Inosine-5'-monophosphate dehydrogenase and an Antibody Fv: Questions and Answers on Binding

The target is inosine-5'-monophosphate dehydrogenase from Euryarchaeota; the sequence shown may be one domain of it.

Target sequence: MPLRETTRGPRVLDIMDRKVIAIREDEEIRAAAQKLLKGETNHLPVINTTGQLVGIVTTYDISKAVVSPGKASLVRDIMKKKVITTMPEEAVDVAVRKLEQYNISALPVVDGEKRVIGMLTAMNLGKLFGRWLK

Starting antibody, VH and VL, each numbered sequentially: VH: QVQLQESGPGLVKPSQTLSLSCTVSGGSVDDDSDTWSWIRQYPGKGLEWIGYIQNSVITNYNPSLKSRITISQHTSENQFSLKLNSVTVADTAVYYCARVDLSGPSAYAFDIWGQGTMVTVSS VL: QSVLTQPPSASGSPGQSVTISCTGTSSDVGLMKYVSWYQHHPGKAPKLIISEATKRASGVPDRFSGSKSGNTASLTVSGLQAEDEAEYYCSSVDSSLRWVFGGGTKLTVL

Backbone model:
Amino acid sequence: MPLRETTRGPRVLDIMDRKVIAIREDEEIRAAAQKLLKGETNHLPVINTTGQLVGIVTTYDISKAVVSPGKASLVRDIMKKKVITTMPEEAVDVAVRKLEQYNISALPVVDGEKRVIGMLTAMNLGKLFGRWLK
Amino acid sequence: QVQLQESGPGLVKPSQTLSLSCTVSGGSVDDDSDTWSWIRQYPGKGLEWIGYIQNSVITNYNPSLKSRITISQHTSENQFSLKLNSVTVADTAVYYCARVDLSGPSAYAFDIWGQGTMVTVSS
Amino acid sequence: QSVLTQPPSASGSPGQSVTISCTGTSSDVGLMKYVSWYQHHPGKAPKLIISEATKRASGVPDRFSGSKSGNTASLTVSGLQAEDEAEYYCSSVDSSLRWVFGGGTKLTVL
């Protein structure tokens, strides 16, 4: 297995999307759907009242809730509670490996207090790749 | 084009809560690309960043003040606000509201400031 | 203590140039990536003059210029005029998206 020695590559901070669109866990599922559509995004970080990440909800999660007869009305009822994240000082190649390993297309970027400060998405990675081709 | 104006009391007694509002005109406080900050300057000293709100729900606070700060967005009044609990004389300052436009040309810089409002904490 | 260090004062005569430094002292990976400079006349709102260490804000004369080398950003005011007498602050944002300001430099035009 080859050793990797990178200490100076681009960091998540350098490419992450800072226009974060998030939702509180106690908001209704309809509000989450509206935010996803308005923001033209497929992923919403879910936060508690102190701004800490407590989950993630996707367009797929909402679709599943719509087709289930039912009882779910709040974001916390449908969100995934185990969220794979990254941090601003993490190397981009490490964050890319997380996306591949967990077969996901977005990582919330959190600080040491688990506050959401950005998102790393395929679009952000595409912009970085485009800069390298210049 | 976007303008900011602070409002609130000029005098607050020690141990009380300081409450300030910032009115946004020529734009919307509910713009997803903007952060809305409070910044202060103690007389004869430098500027200190207090915190921001973004997207009505995302807040970030100066760690030294975090336990005493609440920043809120009031979309129907096109305002955002600062509450600072348990004030002391050390909180006497000119308070500014300011904007960073994350989509704008001035990356991570406060491109629009209010005129400032003087708050004195005194018994 | 501020993690951005500025000299407390600077001075120059009309027509001369003055340079004000801003040095980051923290190991935070975000610090000094996005440095901005503000001009502050007493009784008025601060005014953005430089963003991203070198980029003049709209309407700012080209006698104001910024540069950065390593952990030090610099603001240079050339062709000093009386109205340039003000306090000058640098600012940066850390990796947790929290802003810090330098302690400020009082520029006197002699």

Every structure here is modelled, and every verdict on binding comes from a computed prediction about the interface, not from a measurement.

1. Is binding gained or reduced with the VH mutation Ser33Tyr, in CDR-H1 of the starting antibody, the first parent sequence? Reduced, and by a wide margin, according to the prediction. In the parent sequence, Ser33 is a small side chain resting against target Lys19. The model finds no reliable placement for Tyr33, so no replacement contact can be read. A likely reason is size: a bulky aromatic ring may not fit where a serine sits. The parent sequence stays as it is.

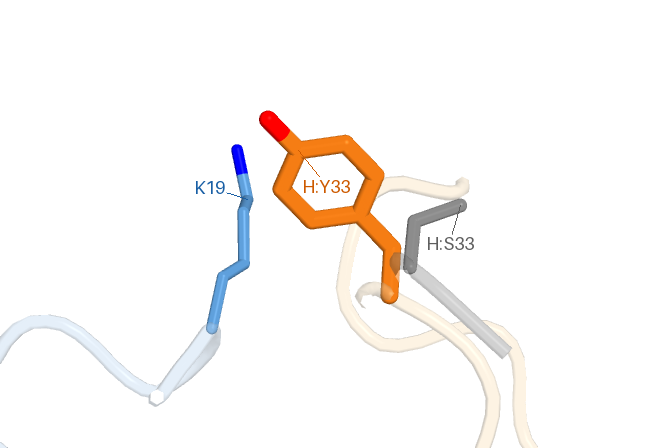
VH Ser33Tyr near target Lys19, with the old side chain in gray, the new one in orange and the target's residues in blue. Each close-up shows one of several predicted models, with close polar atoms joined by dashes; the description keeps to bonds found in a majority of the models.

2. What is the expected binding outcome of the VH mutation Ile58Arg, in CDR-H2, relative to the parent sequence? It is likely to be severely impaired. Ile58 makes nonpolar contact with target Val20 and Ala22, and the model cannot place Arg58 with any confidence. Arginine is longer and carries a positive charge, which probably suits these small, nonpolar neighbors poorly. The mutation is not carried forward.

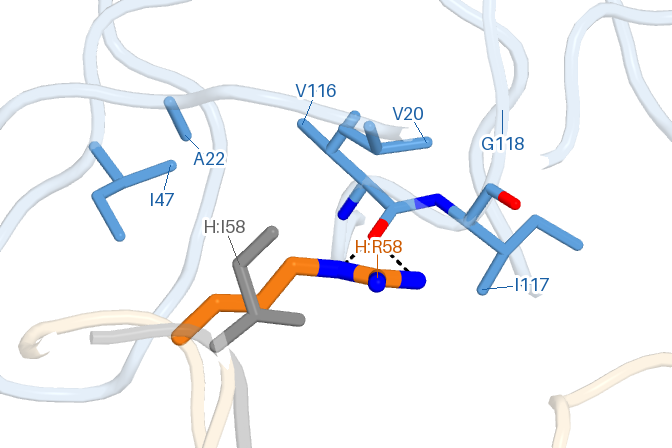
VH Ile58Arg with target residues Val20, Ala22, Ile47, Val116, Ile117 and Gly118.

3. Will the target be bound less tightly after two mutations made together, Thr59Glu in CDR-H2 of VH and Arg98Ser in CDR-L3 of VL? Yes, much less tightly, by prediction. Thr59 has only a marginal contact with target Arg115. Arg98 does more: it forms a salt bridge with target Glu113, although it also lies close to the like charge of Arg115. Neither new side chain settles into a dependable position. Serine has no charge with which to keep the salt bridge, which may contribute to the loss, but the two mutations were not separated, so neither can be held responsible. The parent sequence is retained.

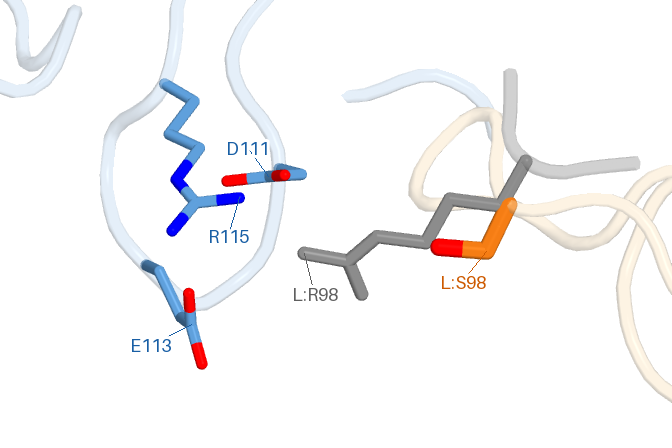
VL Arg98Ser, one of the two mutations, with target residues Asp111, Glu113 and Arg115.

4. Is the variant with VL Lys33Trp, in CDR-L1, predicted to strengthen or weaken binding to the target? It is predicted to weaken it greatly. Lys33 has two roles in the parent sequence: it packs against target Leu13 and pairs its positive charge with target Asp14. The pose of Trp33 is uncertain. Tryptophan offers a large nonpolar surface but no positive charge, so losing the partner for Asp14 is a plausible cause. Lys33 remains in the parent sequence.

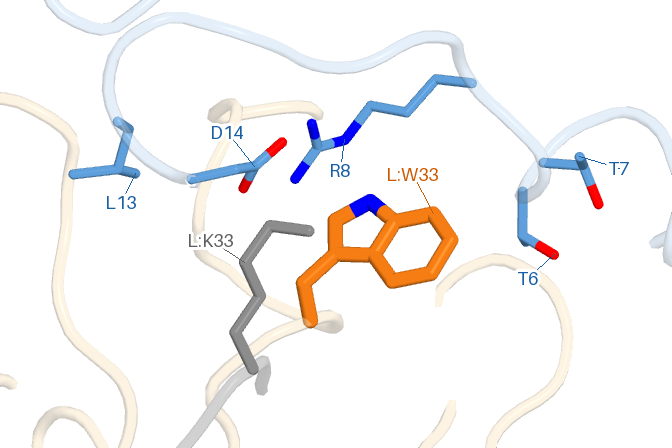
VL Lys33Trp with target residues Thr6, Thr7, Arg8, Leu13 and Asp14.

5. What effect does the VL mutation Leu97Ser, in CDR-L3, have on the affinity of the antibody for the target? The computed affinity decreases sharply. Leu97 packs on target Ile117, one nonpolar side chain against another. No trustworthy position emerges for Ser97. Serine is smaller and polar, so it probably cannot supply the same nonpolar contact. The next variant again starts from the unchanged parent sequence.

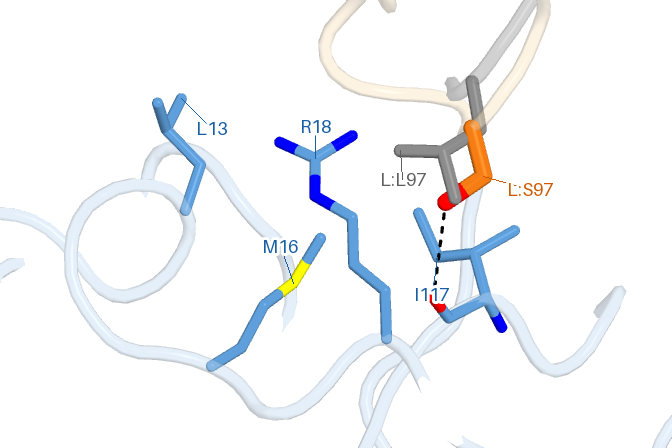
VL Leu97Ser with target residues Leu13, Met16, Arg18 and Ile117.

6. With respect to the target, does the variant with VH Asn60Ile, in CDR-H2, bind more tightly than the parent sequence? No; predicted binding is far weaker. Asn60 both hydrogen-bonds to target Arg115 and packs against it. Where Ile60 would lie is left unresolved by the model. Isoleucine's side chain cannot hydrogen-bond, which may be why it is a poor substitute beside a charged arginine. Asn60 is kept.

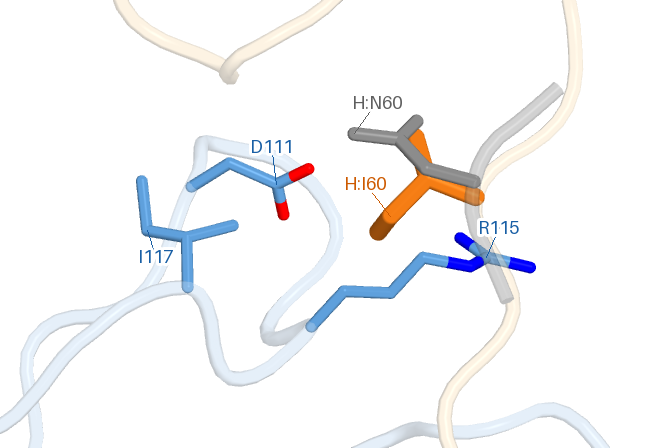
VH Asn60Ile with target residues Asp111, Arg115 and Ile117.

7. Is binding gained or reduced with the VH mutation Ser33Trp, at the CDR-H1 position already tried with tyrosine? Reduced, again heavily, in the prediction. The parent's Ser33 sits against target Lys19, while Trp33 gets no clear placement. Tryptophan is larger still than tyrosine, so this result fits the same inference, that space for a big aromatic side chain is short here. The parent sequence does not change.

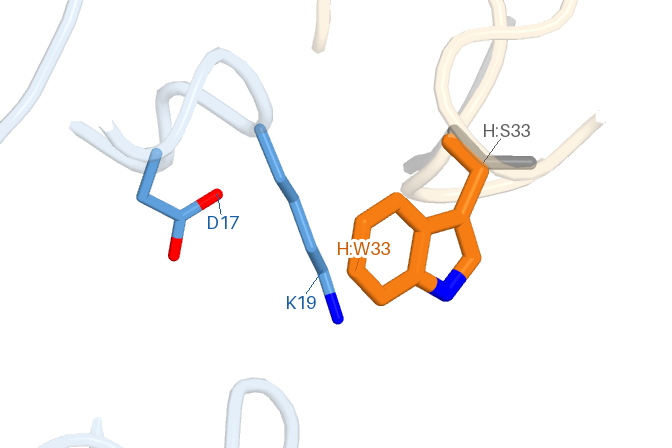
VH Ser33Trp with target residues Asp17 and Lys19.

8. What is the expected binding outcome of the VL mutation Ser95Met, in CDR-L3, relative to the parent sequence? It is likely to be improved. Ser95 touches only target Pro88, whereas Met95 reaches Arg11, Leu13, Pro88 and Glu89. The longer, nonpolar side chain probably helps by covering more of the target. Other contacts shift too. The backbone of VH Leu102 gains a hydrogen bond to target Arg18, the backbone of VL Gly30 gains one to Arg11, and VL Tyr34 now packs on Leu13. In exchange, VH Tyr108 loses its hydrogen bond to Arg18, and VL Val29 loses its contact with Glu89. This variant becomes the parent sequence.

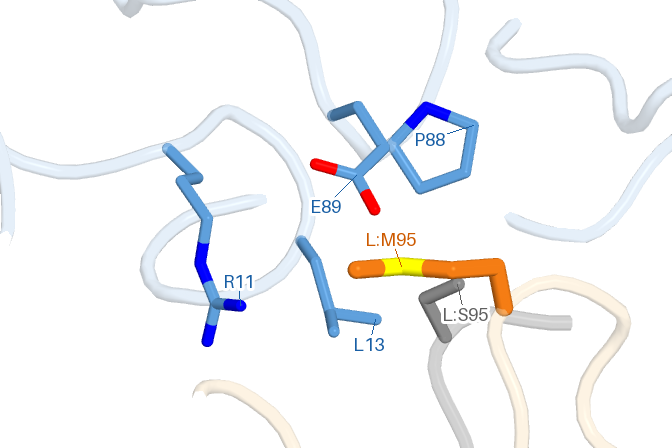
VL Ser95Met with target residues Arg11, Leu13, Pro88 and Glu89.

9. Will the target be bound less tightly after the VH mutation Tyr108Trp, in CDR-H3? Yes, far less tightly, the prediction says. Tyr108 packs against target Arg18 in the parent sequence, and the model is unsure where Trp108 goes. Both residues are aromatic, so aromaticity alone is evidently not enough. Tryptophan's greater bulk may be the difficulty, though the contacts do not establish it. The parent sequence, with Met95 in VL, goes forward unaltered.

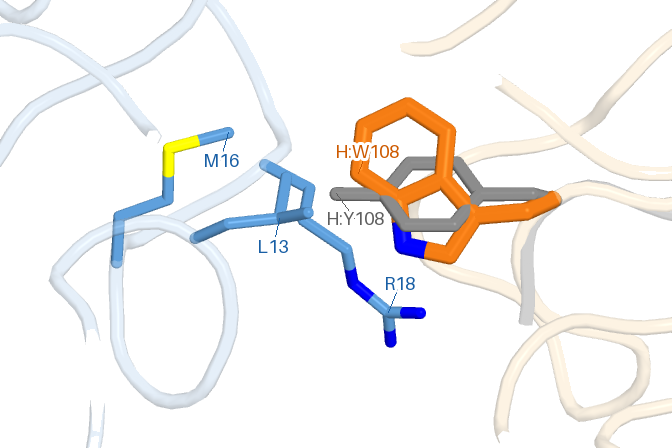
VH Tyr108Trp with target residues Leu13, Met16 and Arg18.

10. Is the variant with VH Thr35Asp, in CDR-H1, predicted to strengthen or weaken binding to the target? It is predicted to strengthen it. Thr35 has no steady contact with the target, but Asp35 forms a salt bridge with target Arg18. Bringing a negative charge to a positive one is the likely benefit. Nearby, VH Leu102 gains packing on target Lys19 but gives up its backbone hydrogen bond to Arg18, while VH Ala107 gains both packing on Arg18 and a backbone hydrogen bond to it. A salt bridge between VH Asp30 and target Lys38 is lost. The variant is adopted as the new parent sequence.

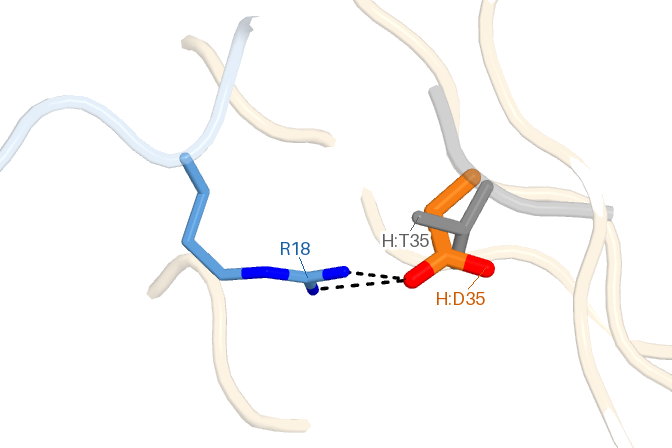
VH Thr35Asp with target residue Arg18.

11. What effect do two neighboring CDR-H2 mutations in VH, Val57Ile and Ile58Val, have together on the affinity of the antibody for the target? The computed affinity increases. Val57 packs on target Ala22, Arg24 and Ile47; Ile57 keeps all three and adds Ile23. Ile58 packs on Val20 and Ala22; Val58 keeps only Val20. The side chain of VH Asn55 also loses its hydrogen bond to the backbone of Ala22. The slightly larger isoleucine at 57 may account for the added contact, but the mutations came as a pair, so the gain belongs to both. Both enter the parent sequence.

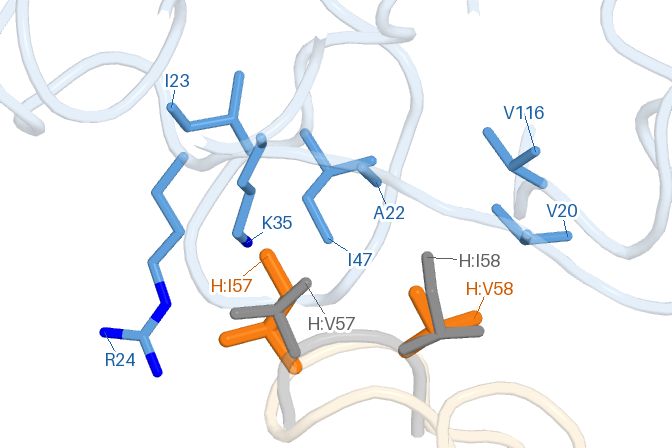
VH Val57Ile and Ile58Val with target residues Val20, Ala22, Ile23, Arg24, Lys35, Ile47 and Val116.

12. With respect to the target, does the variant with two VH mutations, Ser33Glu in CDR-H1 and Leu102Glu in CDR-H3, bind more tightly than the parent sequence? No; binding is predicted to be much weaker. Ser33 now has only a glancing contact with target Lys19, while Leu102 packs on Arg18 and Lys19. Neither glutamate is positioned with confidence. Negative charges near two positive residues might seem attractive, so the contacts do not explain the result, and the pair cannot be untangled. The parent sequence stands.

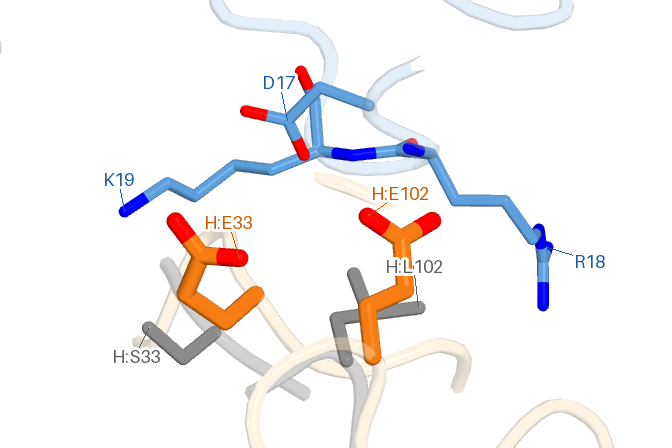
VH Ser33Glu and Leu102Glu, laid onto the parent's pose, with target residues Asp17, Arg18 and Lys19.

13. Is binding gained or reduced with Tyr52Ile in CDR-H2 of VH and Trp99Asp in CDR-L3 of VL, made together? Reduced, and strongly, in the prediction. Both original side chains sit at the edge of the contact: Tyr52 lightly meets target Arg18 and Ile117, and Trp99 lightly meets Arg18. The model gives neither replacement a firm position. Such slight contacts do not account for so large a drop, and this variant cannot show which mutation matters more. Neither is carried forward.

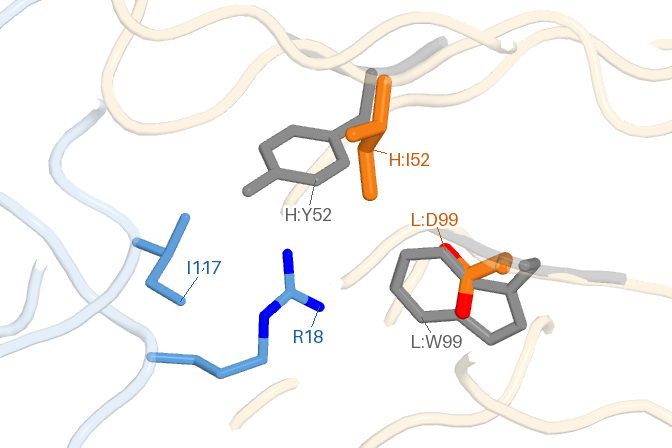
VH Tyr52Ile and VL Trp99Asp, laid onto the parent's pose, with target residues Arg18 and Ile117.

14. What is the expected binding outcome of the VH mutation Tyr52Ser, in CDR-H2, relative to the parent sequence? It is likely to be badly impaired. Here position 52 changes alone. Tyr52 only grazes target Arg18 and Ile117, and Ser52 has no dependable pose. Serine lacks tyrosine's size and aromatic ring, which may matter, but the direct contacts are too slight to explain the size of the loss. Tyr52 remains.

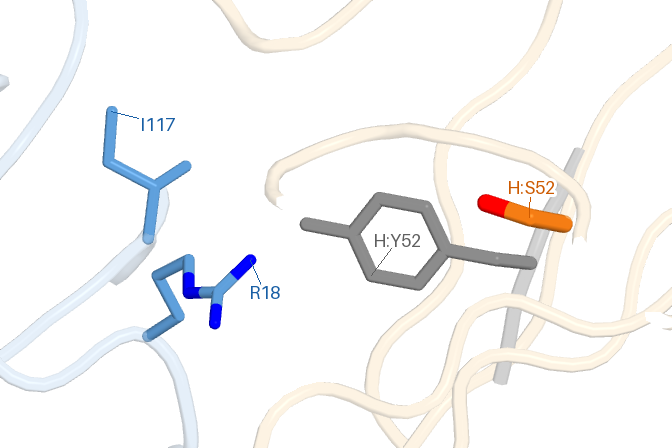
VH Tyr52Ser with target residues Arg18 and Ile117.

The overall best is therefore the parent sequence reached with Ser95Met in VL and Thr35Asp, Val57Ile and Ile58Val in VH. It is predicted to bind far better than the starting antibody.

Final antibody, VH and VL: VH: QVQLQESGPGLVKPSQTLSLSCTVSGGSVDDDSDDWSWIRQYPGKGLEWIGYIQNSIVTNYNPSLKSRITISQHTSENQFSLKLNSVTVADTAVYYCARVDLSGPSAYAFDIWGQGTMVTVSS VL: QSVLTQPPSASGSPGQSVTISCTGTSSDVGLMKYVSWYQHHPGKAPKLIISEATKRASGVPDRFSGSKSGNTASLTVSGLQAEDEAEYYCSSVDMSLRWVFGGGTKLTVL

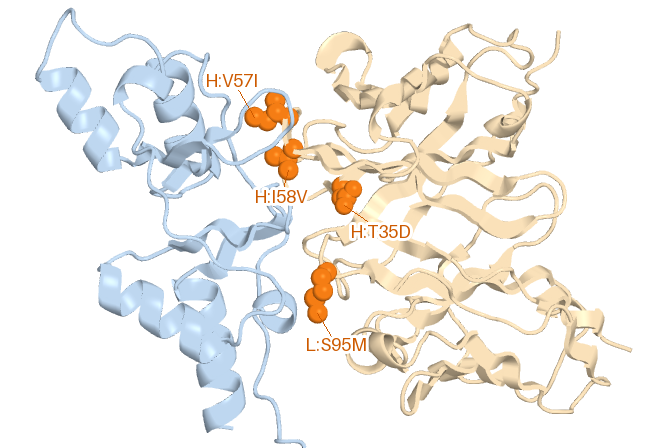
The whole final complex, with the target in pale blue, the antibody in pale orange and the side chains that differ from the start as orange spheres.

What does this target want from a binder? The predictions favor matching its charges. In the final model, VH Asp35 pairs with target Arg18, VL Lys33 with Asp14, VH Lys66 with Glu113, and VL Arg98 with Asp111 and Glu113. Replacing Lys33 with tryptophan is predicted to be costly; the case for Arg98 is less certain, because it was changed only alongside another residue.

They also favor nonpolar side chains of fitting size. VL Met95 covers Leu13 and Pro88, VL Leu97 meets Ile117, and VH Ile57 and Val58 line the stretch from Val20 to Arg24 and Ile47. Serine at VL 97 and arginine at VH 58 are best avoided. At VH 60, asparagine is preferred to isoleucine.

Finally, they favor restraint in VH near Arg18 and Lys19. Position 33 is best left as serine: tyrosine and tryptophan both fare badly there, and so does glutamate, though only in a pair with Leu102Glu. Tyrosine is preferred to tryptophan at 108, and to serine at 52, where the reason remains open.